Designing an antibody against a bacterial polymerase nucleotidyl transferase domain-containing protein

Target sequence: MKLSREEEIWLRAYCDELKKQLPGQIDRLSVFGSKARGKTHLESDLDILVIINSENASQKREARRIGYFLAADGKVIPSIIAYSRQEWDRRKSSGSSFRRAVERDEVRIL

Starting antibody, with heavy (H:) and light (L:) chains each numbered sequentially: VH: EVQLVESGGGLVQPGGSLRLSCAASGLPISGYDVSWVRQAPGKGLEWVSVFYREGITDNADSVKGRFTISRDNSKNTLYLQMNSLRAEDTAVYYCARGPRHSPLIVWGQGTTVTVSS VL: DIQMTQSPSSLSASVGDRVTITCRASQSDDSYPNWYQQKPGKAPKLLIYAADVLFSGVPSRFSGSGSGTDFTLTISSLQPEDFAIYYCQESNVDSPRLTFGPGTKVDIK

Computed backbone of the complex, before any changes:
């Protein structure tokens, strides 16, 4: 995994704010895509997966909103994809190519 | 700094074909999702097509079967192949970058397609 | 697919006025809308994302709010450079589709 200084700062802040604002509700936080693979282009989007314990759509919205708020200055451009646990599991049973790509490359943060 | 530059617009007859290009600079185009968004004269914005960075694509129903989106990573360029063009395809075509679920943060300046007899 | 409406379709206002534009989604989803400004002959620019997050470099007179199906963009004190067309836009994590509202034209009186 290869991140810029700004991306490392954002990711730590994001992890801390998720724990603070959504305690016990985050099943997984991962980096995936080119940055997880250690590809060298630091200006690529930062691909983030968040899996929520709840089927409540408002918690997915909050998880994304927290991350985008921390990136409002434009120094980091996160791509935050949030699923409930059930939504994520459904993508395994359906053979989702997106899920397979994530599972190949992901680096778990939480 | 990321920039997107569209090209390939022009005047074409109904039933004709045209290929639009979206050249990226500053970042590898394989690192992010790119959409085509069009705007007919005096009208609002309409999403047309997307190429997700993992290689999945989708098209709006209005262009399905006629438009094909593709990516050439070696040229850092996205393409929109437009076949069987109709008068209602007349628009300014923008390429715009934004991850799935995120806003479209970077827009090109657009290229104009006119479909007319 | 989600349909978006905007109200009003156009308005005229004076410099210094408070302007409110509304956007309504046909159904609630798990995404908050983005707001874009488009000036004549230019590409759209992002103003607000996730309903209420101000994008970098956007003046603080712009703000967003709302939840569920109803969202607003507010300009607290209209400036001459703010005349433009404003679009809301939604997307959904389970759909590749992007949906724009029809736009709201803001003219200076």

Every structure here, and every gain, loss or tie, is a computational estimate rather than a measurement.

Q: The starting antibody has no reliable pose, so its contacts are unknown. What comes of H:Ser102→Gly in CDR-H3 with L:Tyr32→Asp in CDR-L1?

A: The variant ranks worse. It also lacks a dependable pose, so contacts cannot explain why.

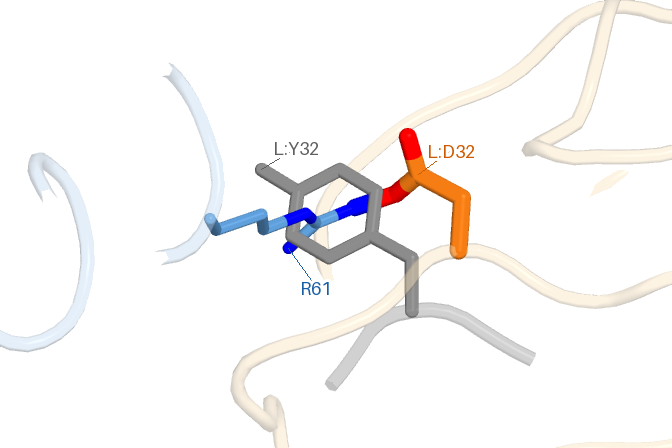
L:Tyr32→Asp near the target's Arg61, with the old side chain gray, the new one orange and the target blue. Here and below, any dashes link polar atoms that lie close in one sampled model; the text counts only contacts that most of the models share.

Q: How do H:Gly26→His and H:Leu27→Gln in CDR-H1 fare with H:Arg97→Val in CDR-H3?

A: The calculation disfavors them, and the antibody's placement stays uncertain.

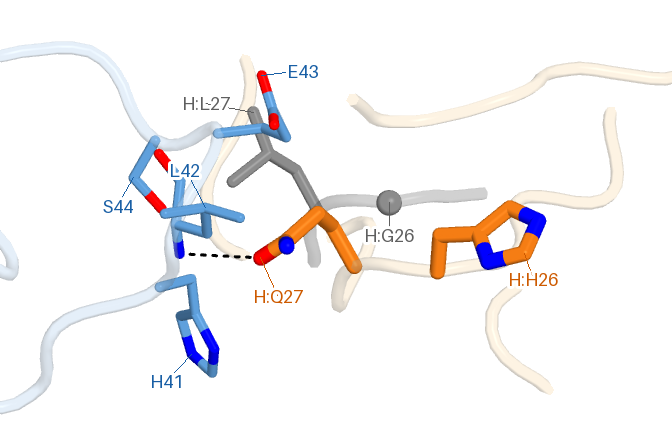
H:Gly26→His and H:Leu27→Gln with target His41, Leu42, Glu43 and Ser44.

Q: What about making each light-chain CDR more hydrophobic, through L:Tyr32→Phe, L:Val53→Ile and L:Asp94→Phe?

A: This is a poorer predicted binder than the start, again without a trustworthy pose.

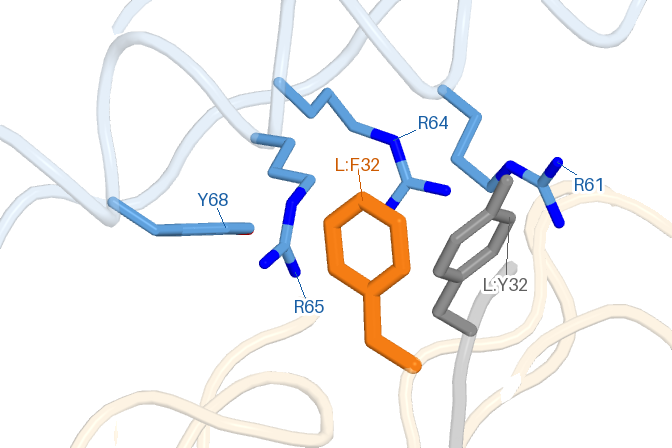
L:Tyr32→Phe with target Arg61, Arg64, Arg65 and Tyr68.

Q: And H:Arg97→Pro in CDR-H3, combined with L:Ser31→Asn in CDR-L1 and L:Asp94→Tyr in CDR-L3?

A: These swaps are predicted to diminish binding. No clear interface emerges to supply a reason.

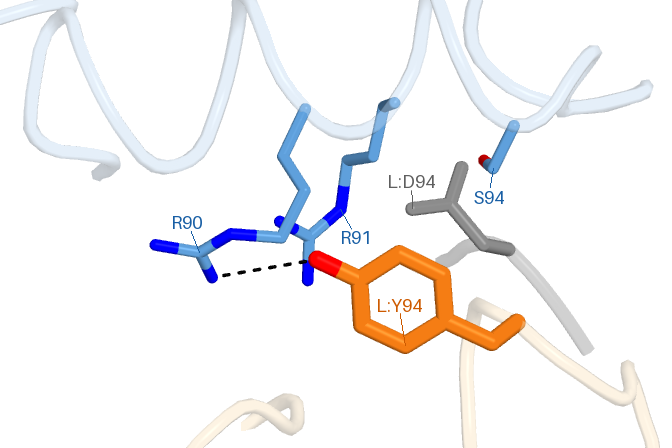
L:Asp94→Tyr with target Arg90, Arg91 and Ser94, the old binder overlaid on the new pose.

Q: What happens when the starting antibody takes H:Pro99→Val in CDR-H3, L:Ser31→Asp in CDR-L1 and L:Val93→Gln in CDR-L3?

A: It ranks better and becomes the best design so far, now with a credible pose. H:Val99 rests against the target's Ile77 and Ser79, L:Asp31 forms a salt bridge with Arg64, and L:Gln93 hydrogen-bonds to the backbone of Ala82. A nonpolar contact, a charge pair and a strand contact plausibly anchor the antibody together, though their shares are unknown.

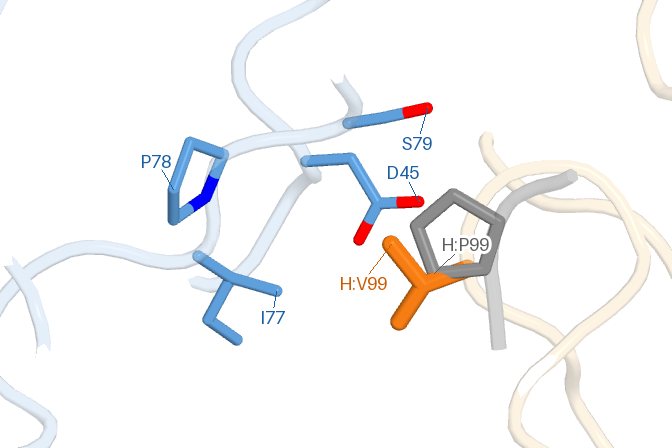
H:Pro99→Val with target Asp45, Ile77, Pro78 and Ser79.

Q: L:Gln93 bonds to the target's backbone at Ala82. What does L:Gln93→Ile do?

A: The swap is disfavored. Isoleucine only grazes the target's Ala57 and Lys60. L:Ser28 and L:Asp30 gain backbone hydrogen bonds with Arg61, but L:Asp94 loses its bond to Tyr83. Glutamine's amide, which isoleucine lacks, probably holds CDR-L3 against this strand.

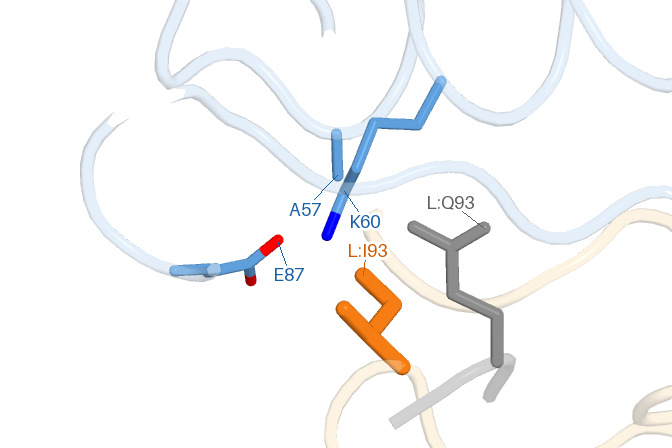
L:Gln93→Ile with target Ala57, Lys60 and Glu87, the old binder overlaid on the new pose.

Q: In CDR-L1, L:Asp29 just brushes the target's Arg61. How does L:Asp29→Ile compare?

A: It ranks about the same and is not kept. The residue's backbone now hydrogen-bonds to Arg61, while bonds from H:Arg97 to the Glu43 backbone and from L:Asp94 to Tyr83 disappear. Gain and losses may cancel.

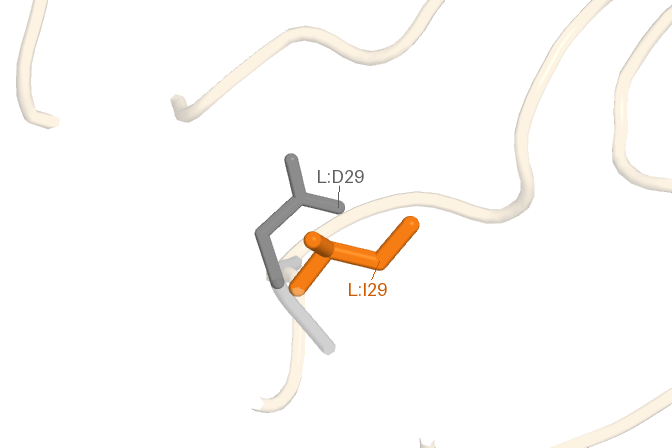
L:Asp29→Ile, with no target residue near enough to be drawn.

Q: H:Gly31 in CDR-H1 has no lasting contact, while H:Arg53 in CDR-H2 lies against the target's Asp45 and forms salt bridges with it and Asp47. What follows from H:Gly31→Tyr and H:Arg53→Lys?

A: The result is a better predicted binder, and both swaps carry forward. Tyrosine lightly touches the target's Ser34, Lys39, Thr40, His41, Ser44 and Asp45, and lysine keeps the salt bridges. H:Arg100 trades packing on Ile81 for a hydrogen bond to Ser79. The ring may fill space that glycine leaves empty, but neither swap is tested alone.

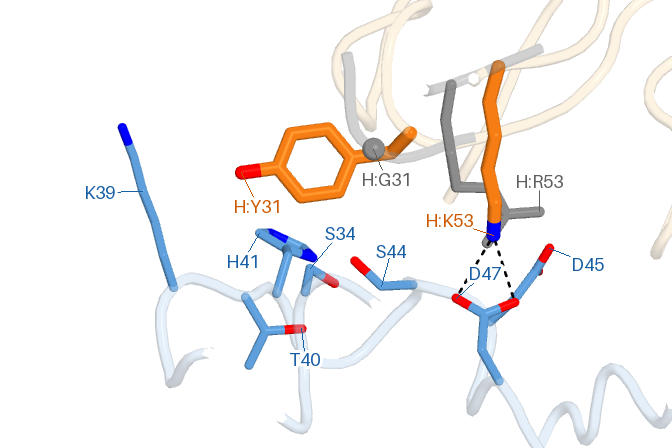
H:Gly31→Tyr and H:Arg53→Lys with target Ser34, His41, Ser44, Asp45 and Asp47.

Q: H:Tyr31 skims that target loop, H:Arg100 in CDR-H3 bonds to Asp47 and Ser79, and framework residue L:Tyr49 packs against Tyr68 and bonds to its backbone. How do H:Tyr31→Val, H:Arg100→Lys and L:Tyr49→Asn fare?

A: Together they rank worse. Valine contacts only the target's Ser44, lysine lies on Ile81 without arginine's polar bonds, and asparagine hardly reaches Tyr68. H:Ile105 gains packing on Ile77, but L:Asp30 nears the like-charged Glu87. The smaller side chains probably give up too much contact.

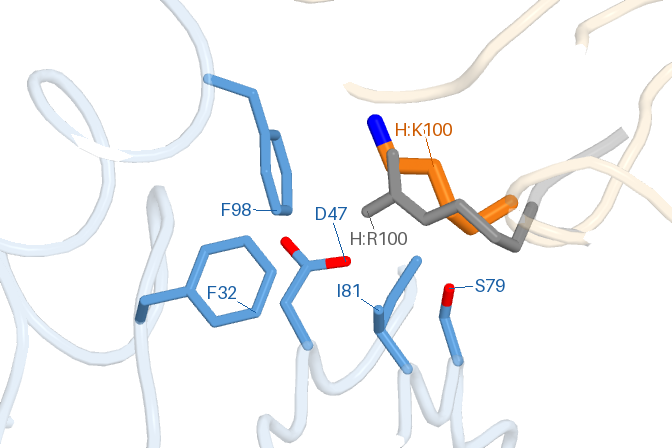
H:Arg100→Lys with target Phe32, Asp47, Ser79, Ile81 and Phe98.

Q: H:Pro103 in CDR-H3 makes no consistent contact with the target. What is the effect of H:Pro103→Arg?

A: It is predicted to boost binding greatly, giving a new best design so far. Arginine lies against the target's Tyr68 and hydrogen-bonds to both it and the Pro78 backbone. Its length and flat, hydrogen-donating tip likely suit a spot that proline cannot reach. H:Tyr31 also settles onto Ser34 and H:Val99 onto Asp45. L:Val53 loses packing on Ala72, and L:Asp30 replaces L:Asp94 near Glu87.

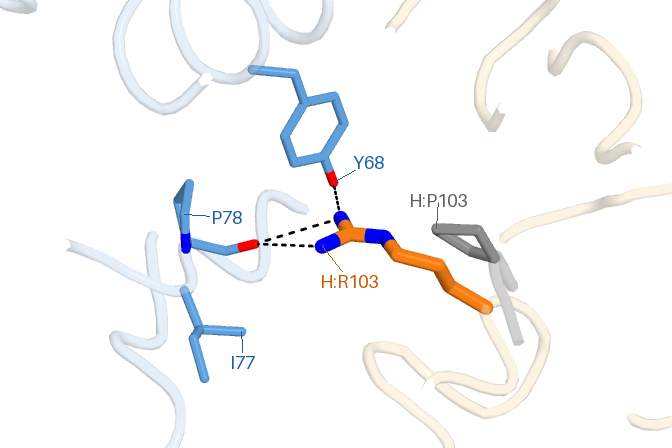
H:Pro103→Arg with target Tyr68, Ile77 and Pro78.

Q: L:Tyr32 packs against and hydrogen-bonds to the target's Arg61, while L:Asp94 bonds to Tyr83 and pairs with Arg91. What do L:Tyr32→Phe and L:Asp94→Asn bring?

A: They make a poorer predicted binder. Phenylalanine lies against the target's Arg61 and Arg65 but has no hydroxyl to bond with. Asparagine offers Arg91 a hydrogen bond instead of a salt bridge and loses Tyr83. Either loss could be responsible.

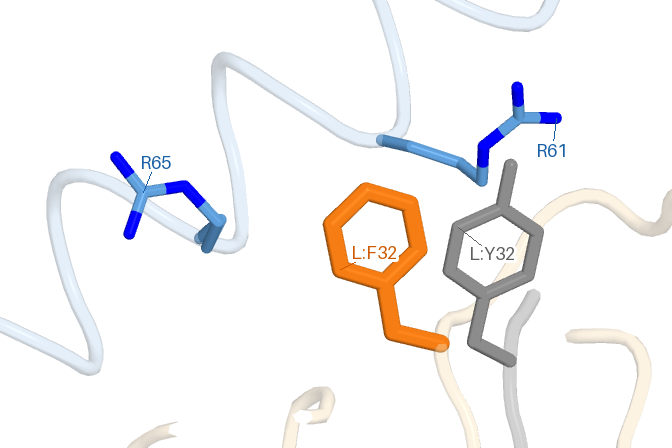
L:Tyr32→Phe with target Arg61 and Arg65.

Q: Neither H:Tyr32 in CDR-H1 nor H:Ile105 in CDR-H3 touches the target steadily. What about H:Tyr32→His with H:Ile105→Leu?

A: The variant ranks far worse. Histidine grazes the target's Glu43, Ser44 and Asp45, and leucine grazes Ile77. H:Arg100 regains Ile81, but H:Glu1 loses its bond to Glu43, H:Leu27 its packing on Ser44 and H:Tyr31 its packing on Ser34. The original residues may support the loops that make those contacts.

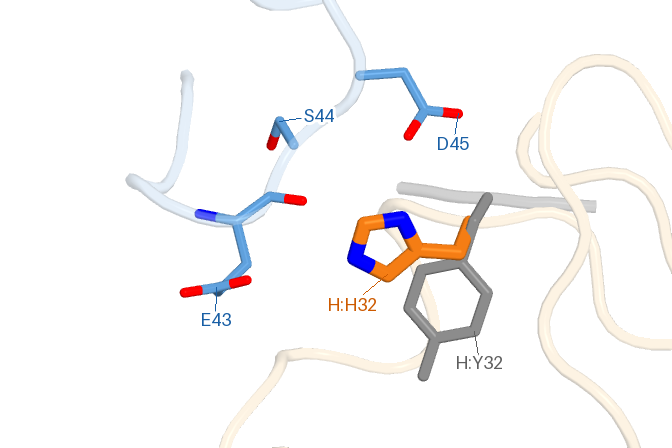
H:Tyr32→His with target Glu43, Ser44 and Asp45.

Q: L:Val53 in CDR-L2 sits against the target's Tyr68. Does L:Val53→Ile matter?

A: Predicted binding is essentially unchanged, and valine stays. Isoleucine packs against the same ring, so its extra carbon apparently adds little.

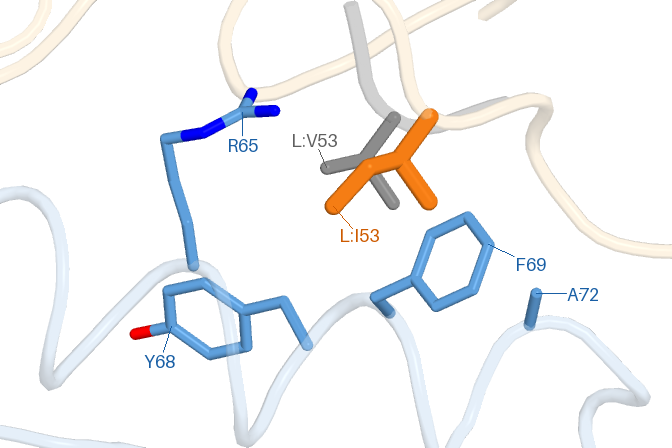
L:Val53→Ile with target Arg65, Tyr68, Phe69 and Ala72.

Q: H:Pro28 in CDR-H1 rests on the target's His41, and L:Asp94 engages Tyr83 and Arg91. How do H:Pro28→Thr and L:Asp94→Glu perform?

A: The calculation disfavors the pair. Glutamate keeps aspartate's bonds and adds packing on the target's Tyr83. Threonine leaves His41 and hydrogen-bonds to Glu43, which H:Tyr31 and H:Tyr32 now also engage. However, H:Leu27 comes off His41 and Ser44, and H:Glu1 off Glu43. This rearrangement is the likelier cost.

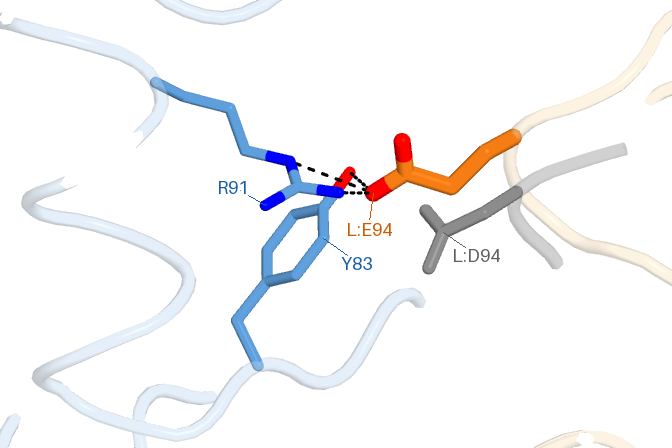
L:Asp94→Glu with target Tyr83 and Arg91.

Q: H:Val99 packs against the target's Asp45, Ile77 and Ser79, and H:Arg103 holds Tyr68 and Pro78. What results from H:Val99→Thr with H:Arg103→Pro?

A: Predicted binding falls sharply, and the pose becomes unreliable. An earlier design differing only in having valine at H:99 held a pose, so losing arginine is probably not the whole story. Threonine has valine's shape, but its hydroxyl may suit the contact with Ile77 poorly.

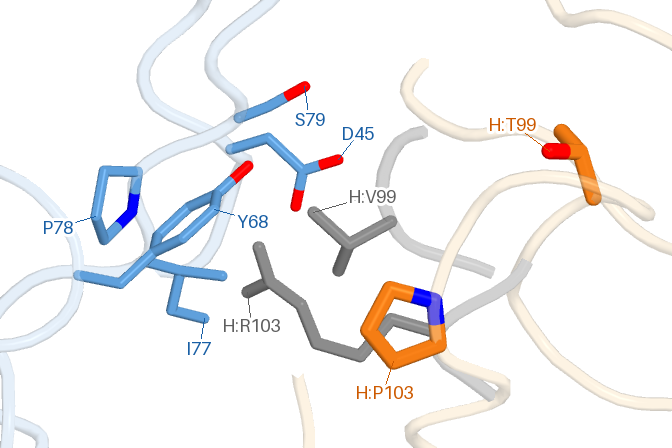
H:Val99→Thr and H:Arg103→Pro with target Asp45, Tyr68, Ile77, Pro78 and Ser79, the variant overlaid on the earlier design's pose.

Q: H:Pro28 contacts the target's His41, H:Asp58 in CDR-H2 has no steady partner, and L:Tyr32 holds Arg61. What about H:Pro28→Thr, H:Asp58→Tyr and L:Tyr32→Asn?

A: This combination ranks worse. H:Tyr58 finds no partner either, and L:Asn32 scarcely meets Arg61. H:Thr28 again bonds to Glu43, with the same gains and losses around CDR-H1. That shift or the missing ring at L:32 could account for the decline.

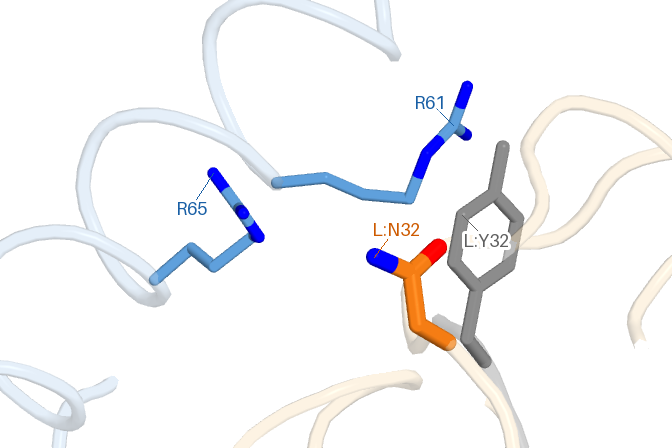
L:Tyr32→Asn with target Arg61 and Arg65.

Q: What does H:Pro28→Thr do alone, replacing the proline that rests on the target's His41?

A: By itself it is predicted to diminish binding. Threonine's backbone bonds to the target's Glu43, and H:Tyr32 engages Glu43 and Asp45, but H:Leu27 and H:Glu1 lose the same contacts as before. Proline's rigidity probably keeps CDR-H1 seated on His41 and Ser44, which the new bonds do not make up for.

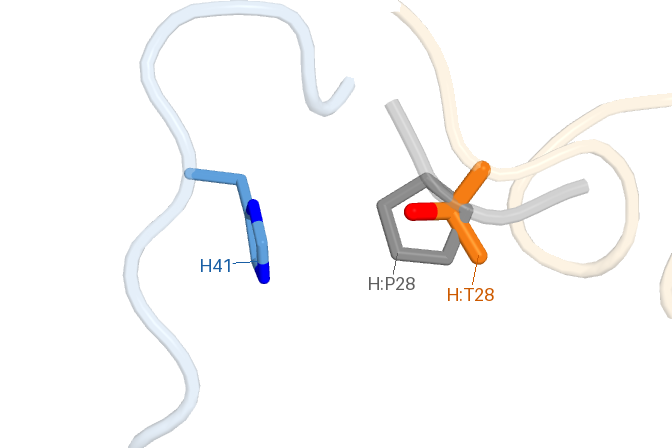
H:Pro28→Thr with target His41.

The best design overall carries H:Gly31→Tyr, H:Arg53→Lys, H:Pro99→Val, H:Pro103→Arg, L:Ser31→Asp and L:Val93→Gln. It ranks far better than the start and has a confidently predicted interface.

Its sequence is: VH: EVQLVESGGGLVQPGGSLRLSCAASGLPISYYDVSWVRQAPGKGLEWVSVFYKEGITDNADSVKGRFTISRDNSKNTLYLQMNSLRAEDTAVYYCARGVRHSRLIVWGQGTTVTVSS VL: DIQMTQSPSSLSASVGDRVTITCRASQSDDDYPNWYQQKPGKAPKLLIYAADVLFSGVPSRFSGSGSGTDFTLTISSLQPEDFAIYYCQESNQDSPRLTFGPGTKVDIK

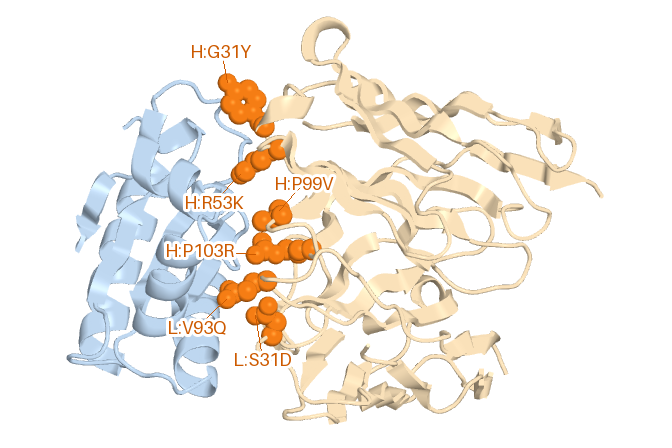
The whole final complex, with the target pale blue, the binder pale orange and side chains that differ from the start as orange spheres.

Against this target, the predictions favor matching charges on both sides of the site. Positive H:Lys53, H:Arg97 and H:Arg100 meet the target's Asp45 and Asp47. Acidic residues at L:30, L:31, L:52 and L:94 meet Lys60, Arg64, Arg65 and Arg91 respectively, although L:Asp30 also sits near the like-charged Glu87.

Between these regions, the clearest gain comes from arginine at H:103, reaching the target's Tyr68 and the Pro78 backbone. The calculations also prefer nonpolar valine at H:99 against Ile77 and glutamine at L:93 for the Ala82 backbone. The favored design has tyrosines at L:32 and L:49 against Arg61 and Tyr68, and either valine or isoleucine serves at L:53. The target loop around His41 is covered by H:Leu27, H:Pro28 and H:Tyr31.

The predictions argue against isoleucine at L:93 and threonine at H:28 or H:99. Less certainly, since these swaps come in groups, they discourage shrinking the contacting tyrosines, neutralizing L:Asp94, or altering H:Tyr32 and H:Ile105, which may matter without steadily touching the target.